# Fitting a minibinder to a tail assembly chaperone

The surface covered by this binder is a mostly helical patch on a tail assembly chaperone from the Telluria group. It combines hydrophobic side chains with charged residues and exposed backbone. All structures and outcomes here are computed rather than measured.

Target sequence: MIKITPNPTYSTPVTVELPGDNGRVEKVVFTAVFRRLTISEIEDIHKRLAGPTVDADGTADTTVATLNDDELVRDVMVGWKDVQGDDGQQLEFNDANLTALLQIFPVRPTLVRKFFETISNARAKN

Starting binder, 66 residues: SEIEIALEALEALDEEELEEAGEYYLNGSLFGVVRIIAKKNPDYFDPDSSIVYTYDALKEYFEERQ

Structure prediction before any mutation:
Amino acid sequence: MIKITPNPTYSTPVTVELPGDNGRVEKVVFTAVFRRLTISEIEDIHKRLAGPTVDADGTADTTVATLNDDELVRDVMVGWKDVQGDDGQQLEFNDANLTALLQIFPVRPTLVRKFFETISNARAKN
Amino acid sequence: SEIEIALEALEALDEEELEEAGEYYLNGSLFGVVRIIAKKNPDYFDPDSSIVYTYDALKEYFEERQ
């Protein structure tokens, strides 16, 4: 049975591979909460990923805004779990804390990858 | 497989393209890398899976080039 109005968000584990001591890789895991996009929103993301096109006269069409990784994450990510602050407590999800999290390489590309994995895998896993 | 296609696309990049892709990767810009690779392989890239396979291929490629 499918609901015509599905849950507006979904959660997924995200594993980030950080450089660790002595050349080791440290794997850390947190839960990202993404908003559930409509087909129209996904189609818009695909257009903005492709970027501006060139008109027949060779002029770039600058009316299509190019999407970057930071804009994507801030658009689709609406929460998290298991992100710790310096005091060992769960860190609140807000713009300032998201900015700090995204400064940790490779958190941002890992989040982008996970998001597209969740929307591409919805049909492949079945 | 799509990851093998992405690896082949990375290996087909010339020196300038590979340097640019590496800079995007180190700056955390997957879209920058995907745009470079999509130019080389427009027939094989589905937007959603291309992001996943490009990231996975980049990790494999640069980890082997240690």

At the start, binder L30 and F31 in helix 3 and I51, V52 and Y55 in helix 5 cover a patch that includes target L49, L72, P109, V112 and F116. Hydrogen bonds and salt bridges add to these contacts. Each design below mutates the current lead, the best binder so far, and is compared with it.

## R35W

What happens when binder R35, in helix 3, becomes tryptophan?

Prediction: The effect is negative. R35 hydrogen-bonds to the backbone of target R48, L49 and L67, a network that tryptophan probably cannot reproduce. The mutant has no reliable placement on the target, so its contacts are unknown. The starting binder remains the current lead.

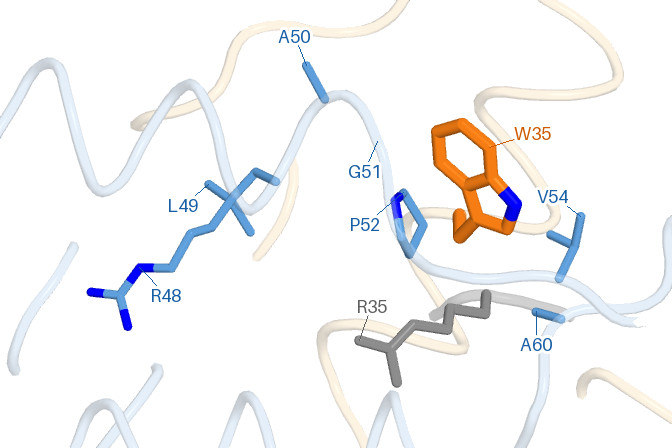
Binder R35W, with the old side chain gray, the new one orange, and target residues including R48, L49 and A50 blue. Here and below, any dashes link polar atoms that lie close in one sampled model; some don't hold up in repeat predictions, and the text doesn't count them.

## G28F and P47H

How does the binder respond to G28F and P47H, both in loops?

Prediction: The effect is strongly negative, and the binding arrangement becomes uncertain. In the current lead, the G28 backbone hydrogen-bonds to target R108, while P47 rests against target H46. Glycine and proline both shape loops, so either replacement could disturb the backbone.

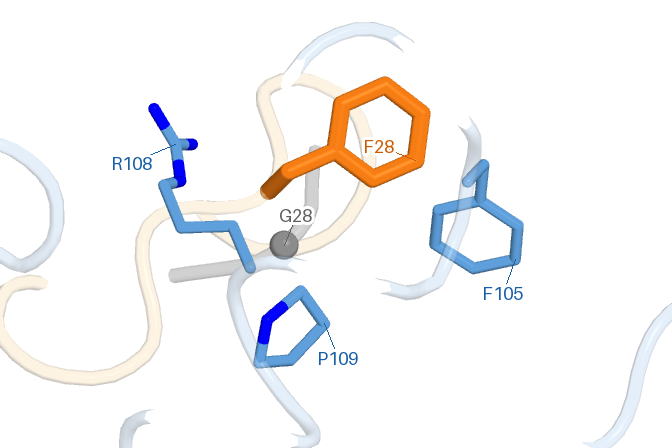
Binder G28F with target F105, R108 and P109.

## S29D

What does S29D do in the loop before binder helix 3?

Prediction: The effect is about neutral, and the current lead stays. Serine only grazes target D69 and R108. Aspartate brings its negative charge near that of D69 and gains no favorable contact.

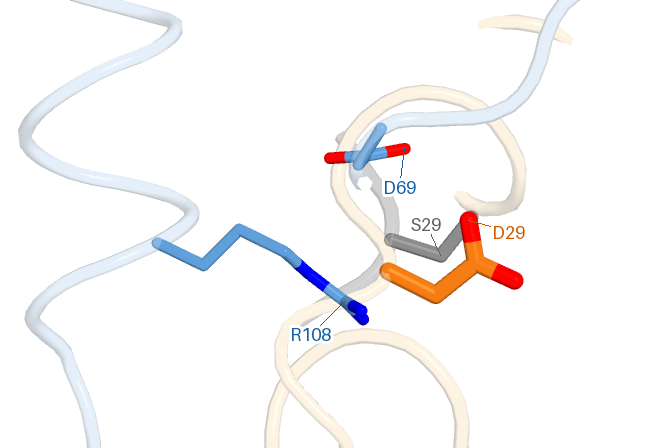
Binder S29D with target D69 and R108.

## F31L and D46R

What follows from F31L in binder helix 3 together with D46R in helix 4?

Prediction: The pair has a positive effect, and both mutations enter the current lead. Leucine keeps phenylalanine's packing against target L49, N68, D69, L72 and V112 and the backbone hydrogen bond to D69, though in this model it misses L67 and F116. Position 46 makes no consistent contact before or after.

Elsewhere, binder S29 gains a hydrogen bond to target D69, while binder R35, P47 and D48 lose touch with target R48, H46 and I119, respectively. A smaller hydrophobic residue seems sufficient at 31, but neither mutation can be credited alone.

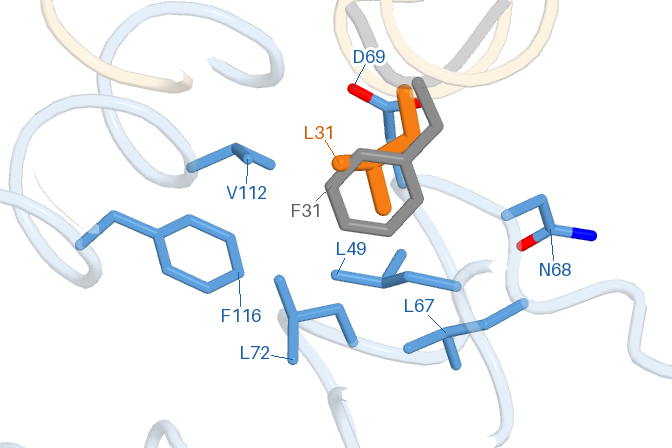
Binder F31L with target residues including L49, D69, L72, V112 and F116.

## G28K and K39Q

How does G28K in the binder loop fare alongside K39Q in helix 3?

Prediction: A strongly negative effect results, with no dependable model of the complex. G28 supplies the backbone bond to target R108, whereas K39 has no regular target partner. That makes the loss of glycine the likelier cause, although the pair does not isolate it.

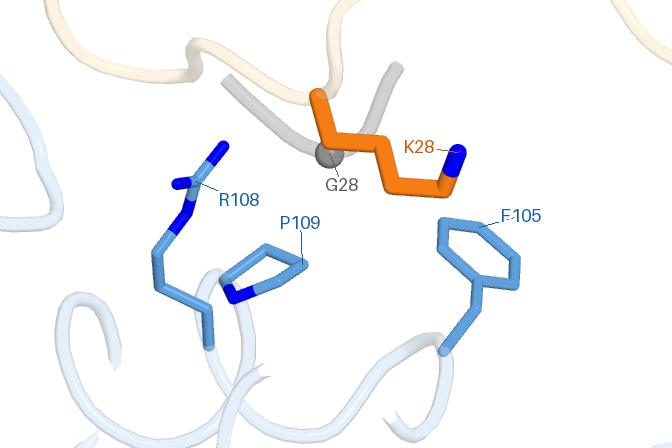
Binder G28K with target F105, R108 and P109.

## G28S and P42M

What if the binder takes G28S, plus P42M in helix 4?

Prediction: This combination has a negative effect, and where the binder sits is unclear. Serine may strain the loop that meets target R108. P42 has no stable target contact, but replacing it could alter the binder's own shape.

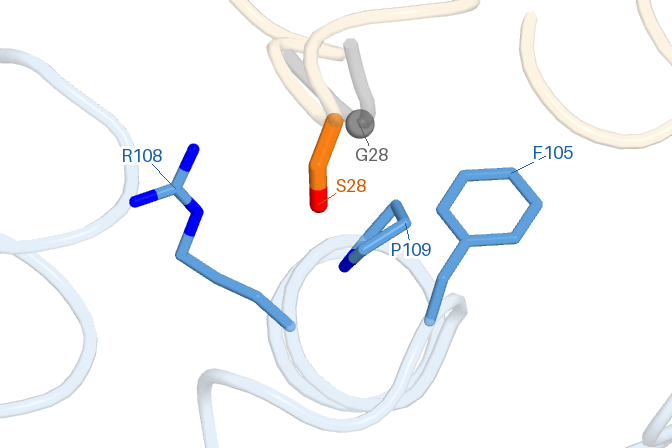
Binder G28S with target F105, R108 and P109.

## P47D and Y55W

What comes of combining P47D in a binder loop with Y55W in helix 5?

Prediction: The effect is positive, and both are carried forward. Tryptophan preserves tyrosine's packing against target P109 and R113 and also reaches F105. Position 47 has no lasting contact in either form. The larger ring plausibly buries more hydrophobic surface, though P47D may contribute too.

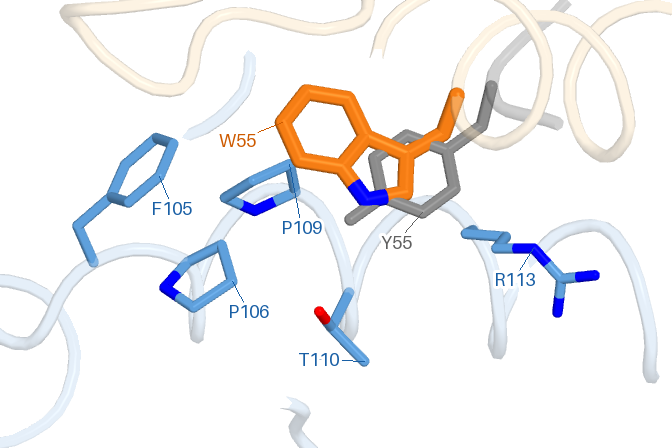
Binder Y55W with target residues including F105, P109 and R113.

## I3L and I51M

Do I3L in binder helix 1 and I51M in helix 5 make a difference?

Prediction: Their joint effect is negative, so neither is kept. Position 3 does not engage the target, and methionine at 51 lies against target F116 just as isoleucine does. The contacts do not explain the decline.

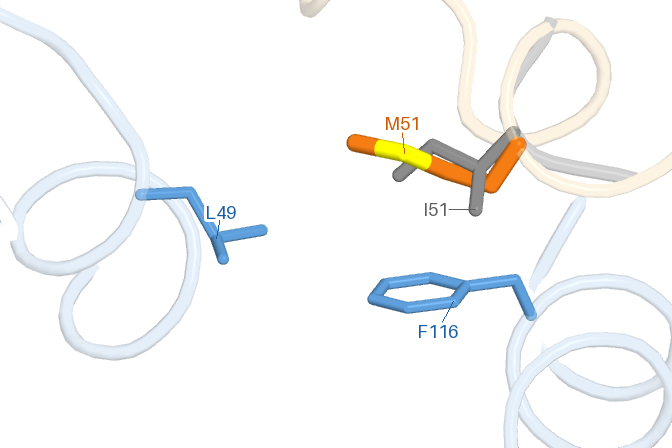
Binder I51M with target L49 and F116.

## L31K

What is the result of L31K in binder helix 3?

Prediction: This single mutation has a strongly negative effect. Leucine nestles among target L49, L67, L72 and V112, while the lysine variant cannot be placed with any certainty. Burying a charge among these hydrophobic residues is probably costly, even with the acidic target D69 nearby.

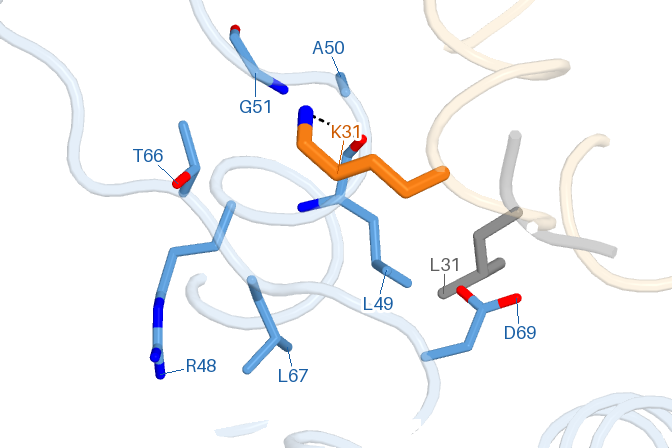
Binder L31K with target residues including L49, L67 and D69.

## G28S

How does the binder loop mutation G28S behave alone?

Prediction: Its effect is negative, and glycine stays. Serine retains the backbone hydrogen bond to target R108 and adds packing against F105 and P109, so lost contacts at this position are not the explanation. The loop may need a backbone conformation that glycine adopts more easily than other residues.

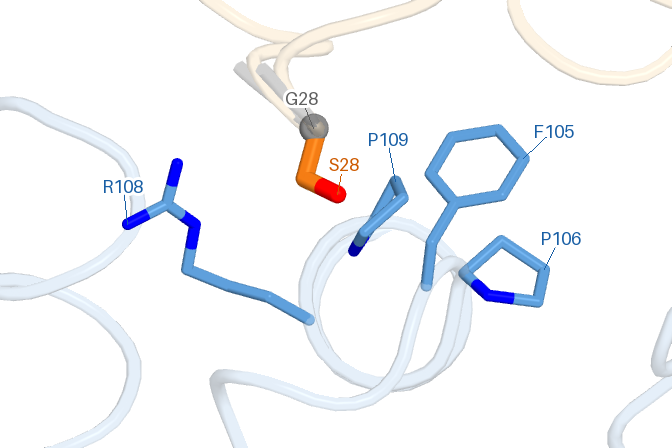
Binder G28S with target F105, P106, R108 and P109.

## D48Q and V52D

What happens when binder helix 5 carries both D48Q and V52D?

Prediction: Together they have a strongly negative effect. Glutamine at 48 still touches target H46 but loses aspartate's hydrogen bond to it, along with the contact to S120. Aspartate at 52 stays against target F116 and E117 but gives up valine's contact with R113. A carboxylate seems poorly suited beside an aromatic ring and another acid, though either mutation may be responsible.

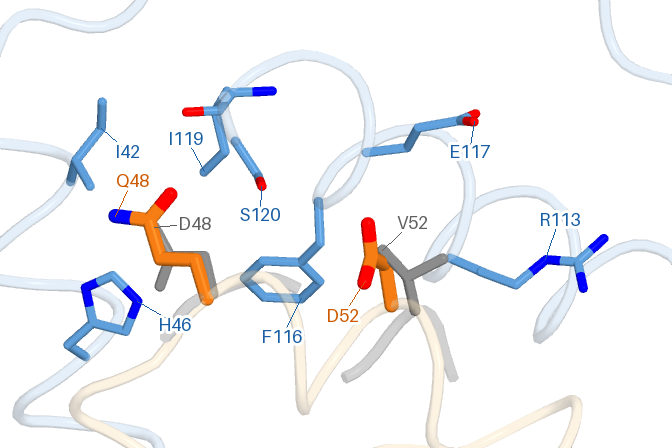
Binder D48Q and V52D with target residues including H46, R113, F116, E117 and S120.

## F45A

What does F45A do in binder helix 4?

Prediction: The effect is strongly positive, making this design the current lead. Phenylalanine has no persistent target contact, whereas alanine settles against target L49 and A50. Removing the ring may let this helix approach more closely. The gain comes even though binder L31 loses contact with target N68 and binder R35 loses its bond to the target L49 backbone.

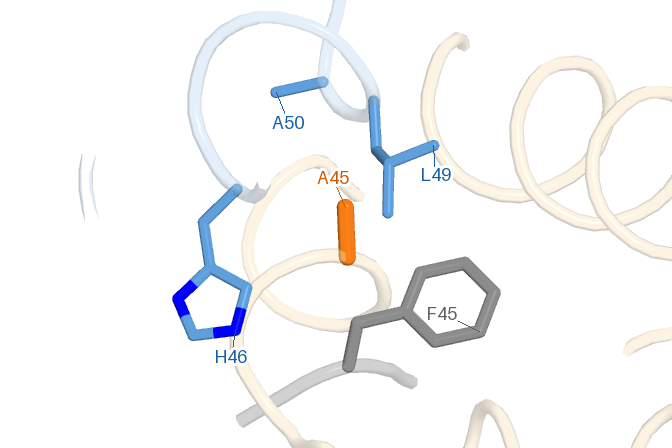
Binder F45A with target H46, L49 and A50.

## Y25I and D56N

How does the binder fare with Y25I in helix 2 and D56N in helix 5?

Prediction: The pair's effect is strongly negative. Position 25 only brushes target F105 either way. Neutral asparagine loses the salt bridge from D56 to target R113, and binder W55 also loses contact with that arginine. These losses probably outweigh a new hydrogen bond from binder S49 to target S120, although Y25I could also hurt.

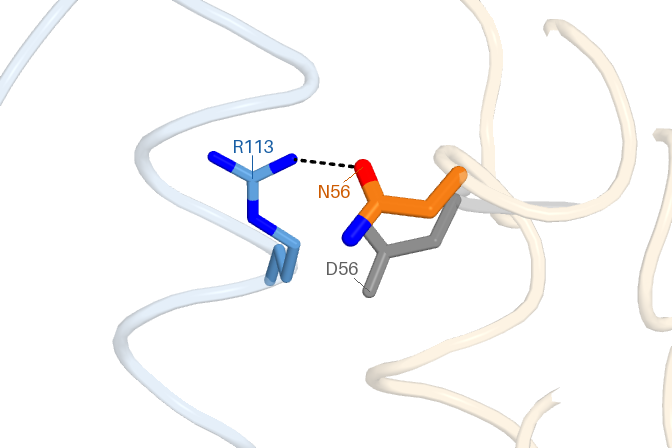
Binder D56N with target R113.

## G22K and S29D

What if G22K in binder helix 2 accompanies the loop mutation S29D?

Prediction: A positive effect follows, and both join the current lead. Position 22 has no consistent target contact either way. S29 hydrogen-bonds to target D69; aspartate lies against that residue and bonds to its backbone, despite their like charges. Binder L31 also regains target N68. Since S29D is about neutral in the starting binder, the benefit may reflect the changed background, G22K, or both. Lysine generally favors a helix more than glycine does.

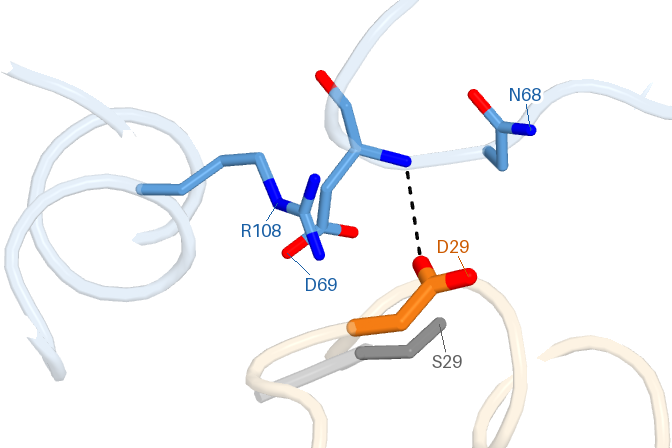
Binder S29D with target N68, D69 and R108.

## G28L and A45R

What follows from G28L in the binder loop and A45R in helix 4?

Prediction: The effect is strongly negative, and no trustworthy bound arrangement emerges. Both mutations enlarge small residues at the interface: G28 bonds to target R108, and A45 fits against target L49 and A50. Either could obstruct a close approach.

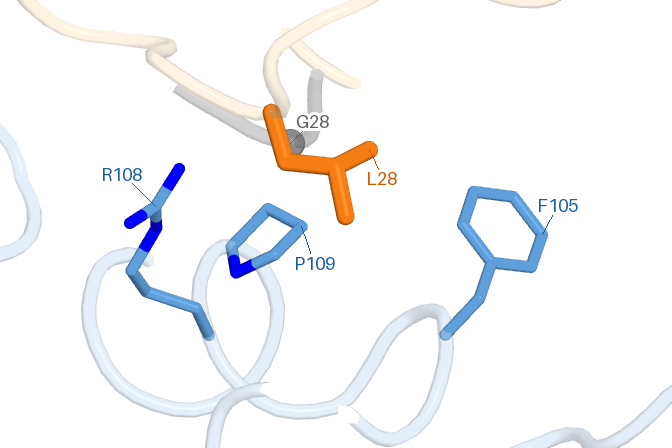
Binder G28L with target F105, R108 and P109.

## D29Q and A45S

How do D29Q in the binder loop and A45S in helix 4 affect the design?

Prediction: They have a strongly negative effect and are not kept. Glutamine loses aspartate's bond to the target D69 backbone, only skimming D69 and R108, and binder G28 loses its bond to R108. The more polar serine gives up alanine's packing against target L49 and A50. New contacts from binder R46 to target A50 and binder W55 to target P106 apparently do not compensate. Each mutation's share is unknown.

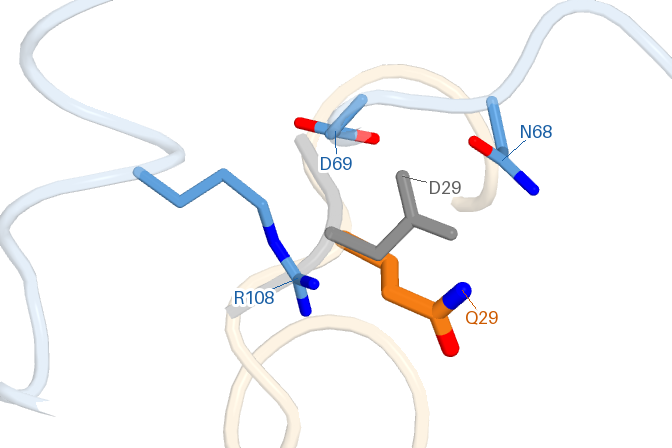
Binder D29Q with target N68, D69 and R108.

## G22K, S29D, F31L, F45A, D46R, P47D and Y55W together

The best design overall carries these mutations. Their combined predicted effect relative to the start is strongly positive, and the interface is modelled with confidence. In this model, binder L31 reaches target L67 and F116, and binder R46 forms a salt bridge with target E43.

Its sequence: SEIEIALEALEALDEEELEEAKEYYLNGDLLGVVRIIAKKNPDYARDDSSIVYTWDALKEYFEERQ

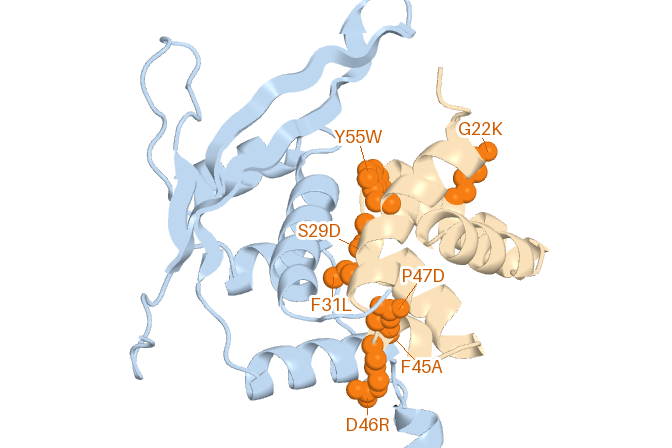
The whole final complex, with the target pale blue, the binder pale orange and side chains that differ from the start as orange spheres.

What does this target want from a binder?

The predictions favor a hydrophobic center: binder leucine at 31 among target L49, L72 and V112, isoleucine at 51 and valine at 52 against target F116, and tryptophan at 55 across target F105, P109 and R113. The clearest single gain comes from a small, nonpolar alanine at 45, facing target L49 and A50.

Around that center, they favor binder glycine at 28 beside target R108, arginine at 35 bonding to the target backbone, and aspartates at 29, 48 and 56 meeting the target's D69 backbone, H46 and R113, respectively. Support for these aspartates, and for the choices at 51, 52 and 55, comes from paired mutations and is less certain.

The predictions argue against replacing binder G28, putting tryptophan at 35, adding bulk at 45, placing charge at 31 or 52, and neutralizing the interface aspartates.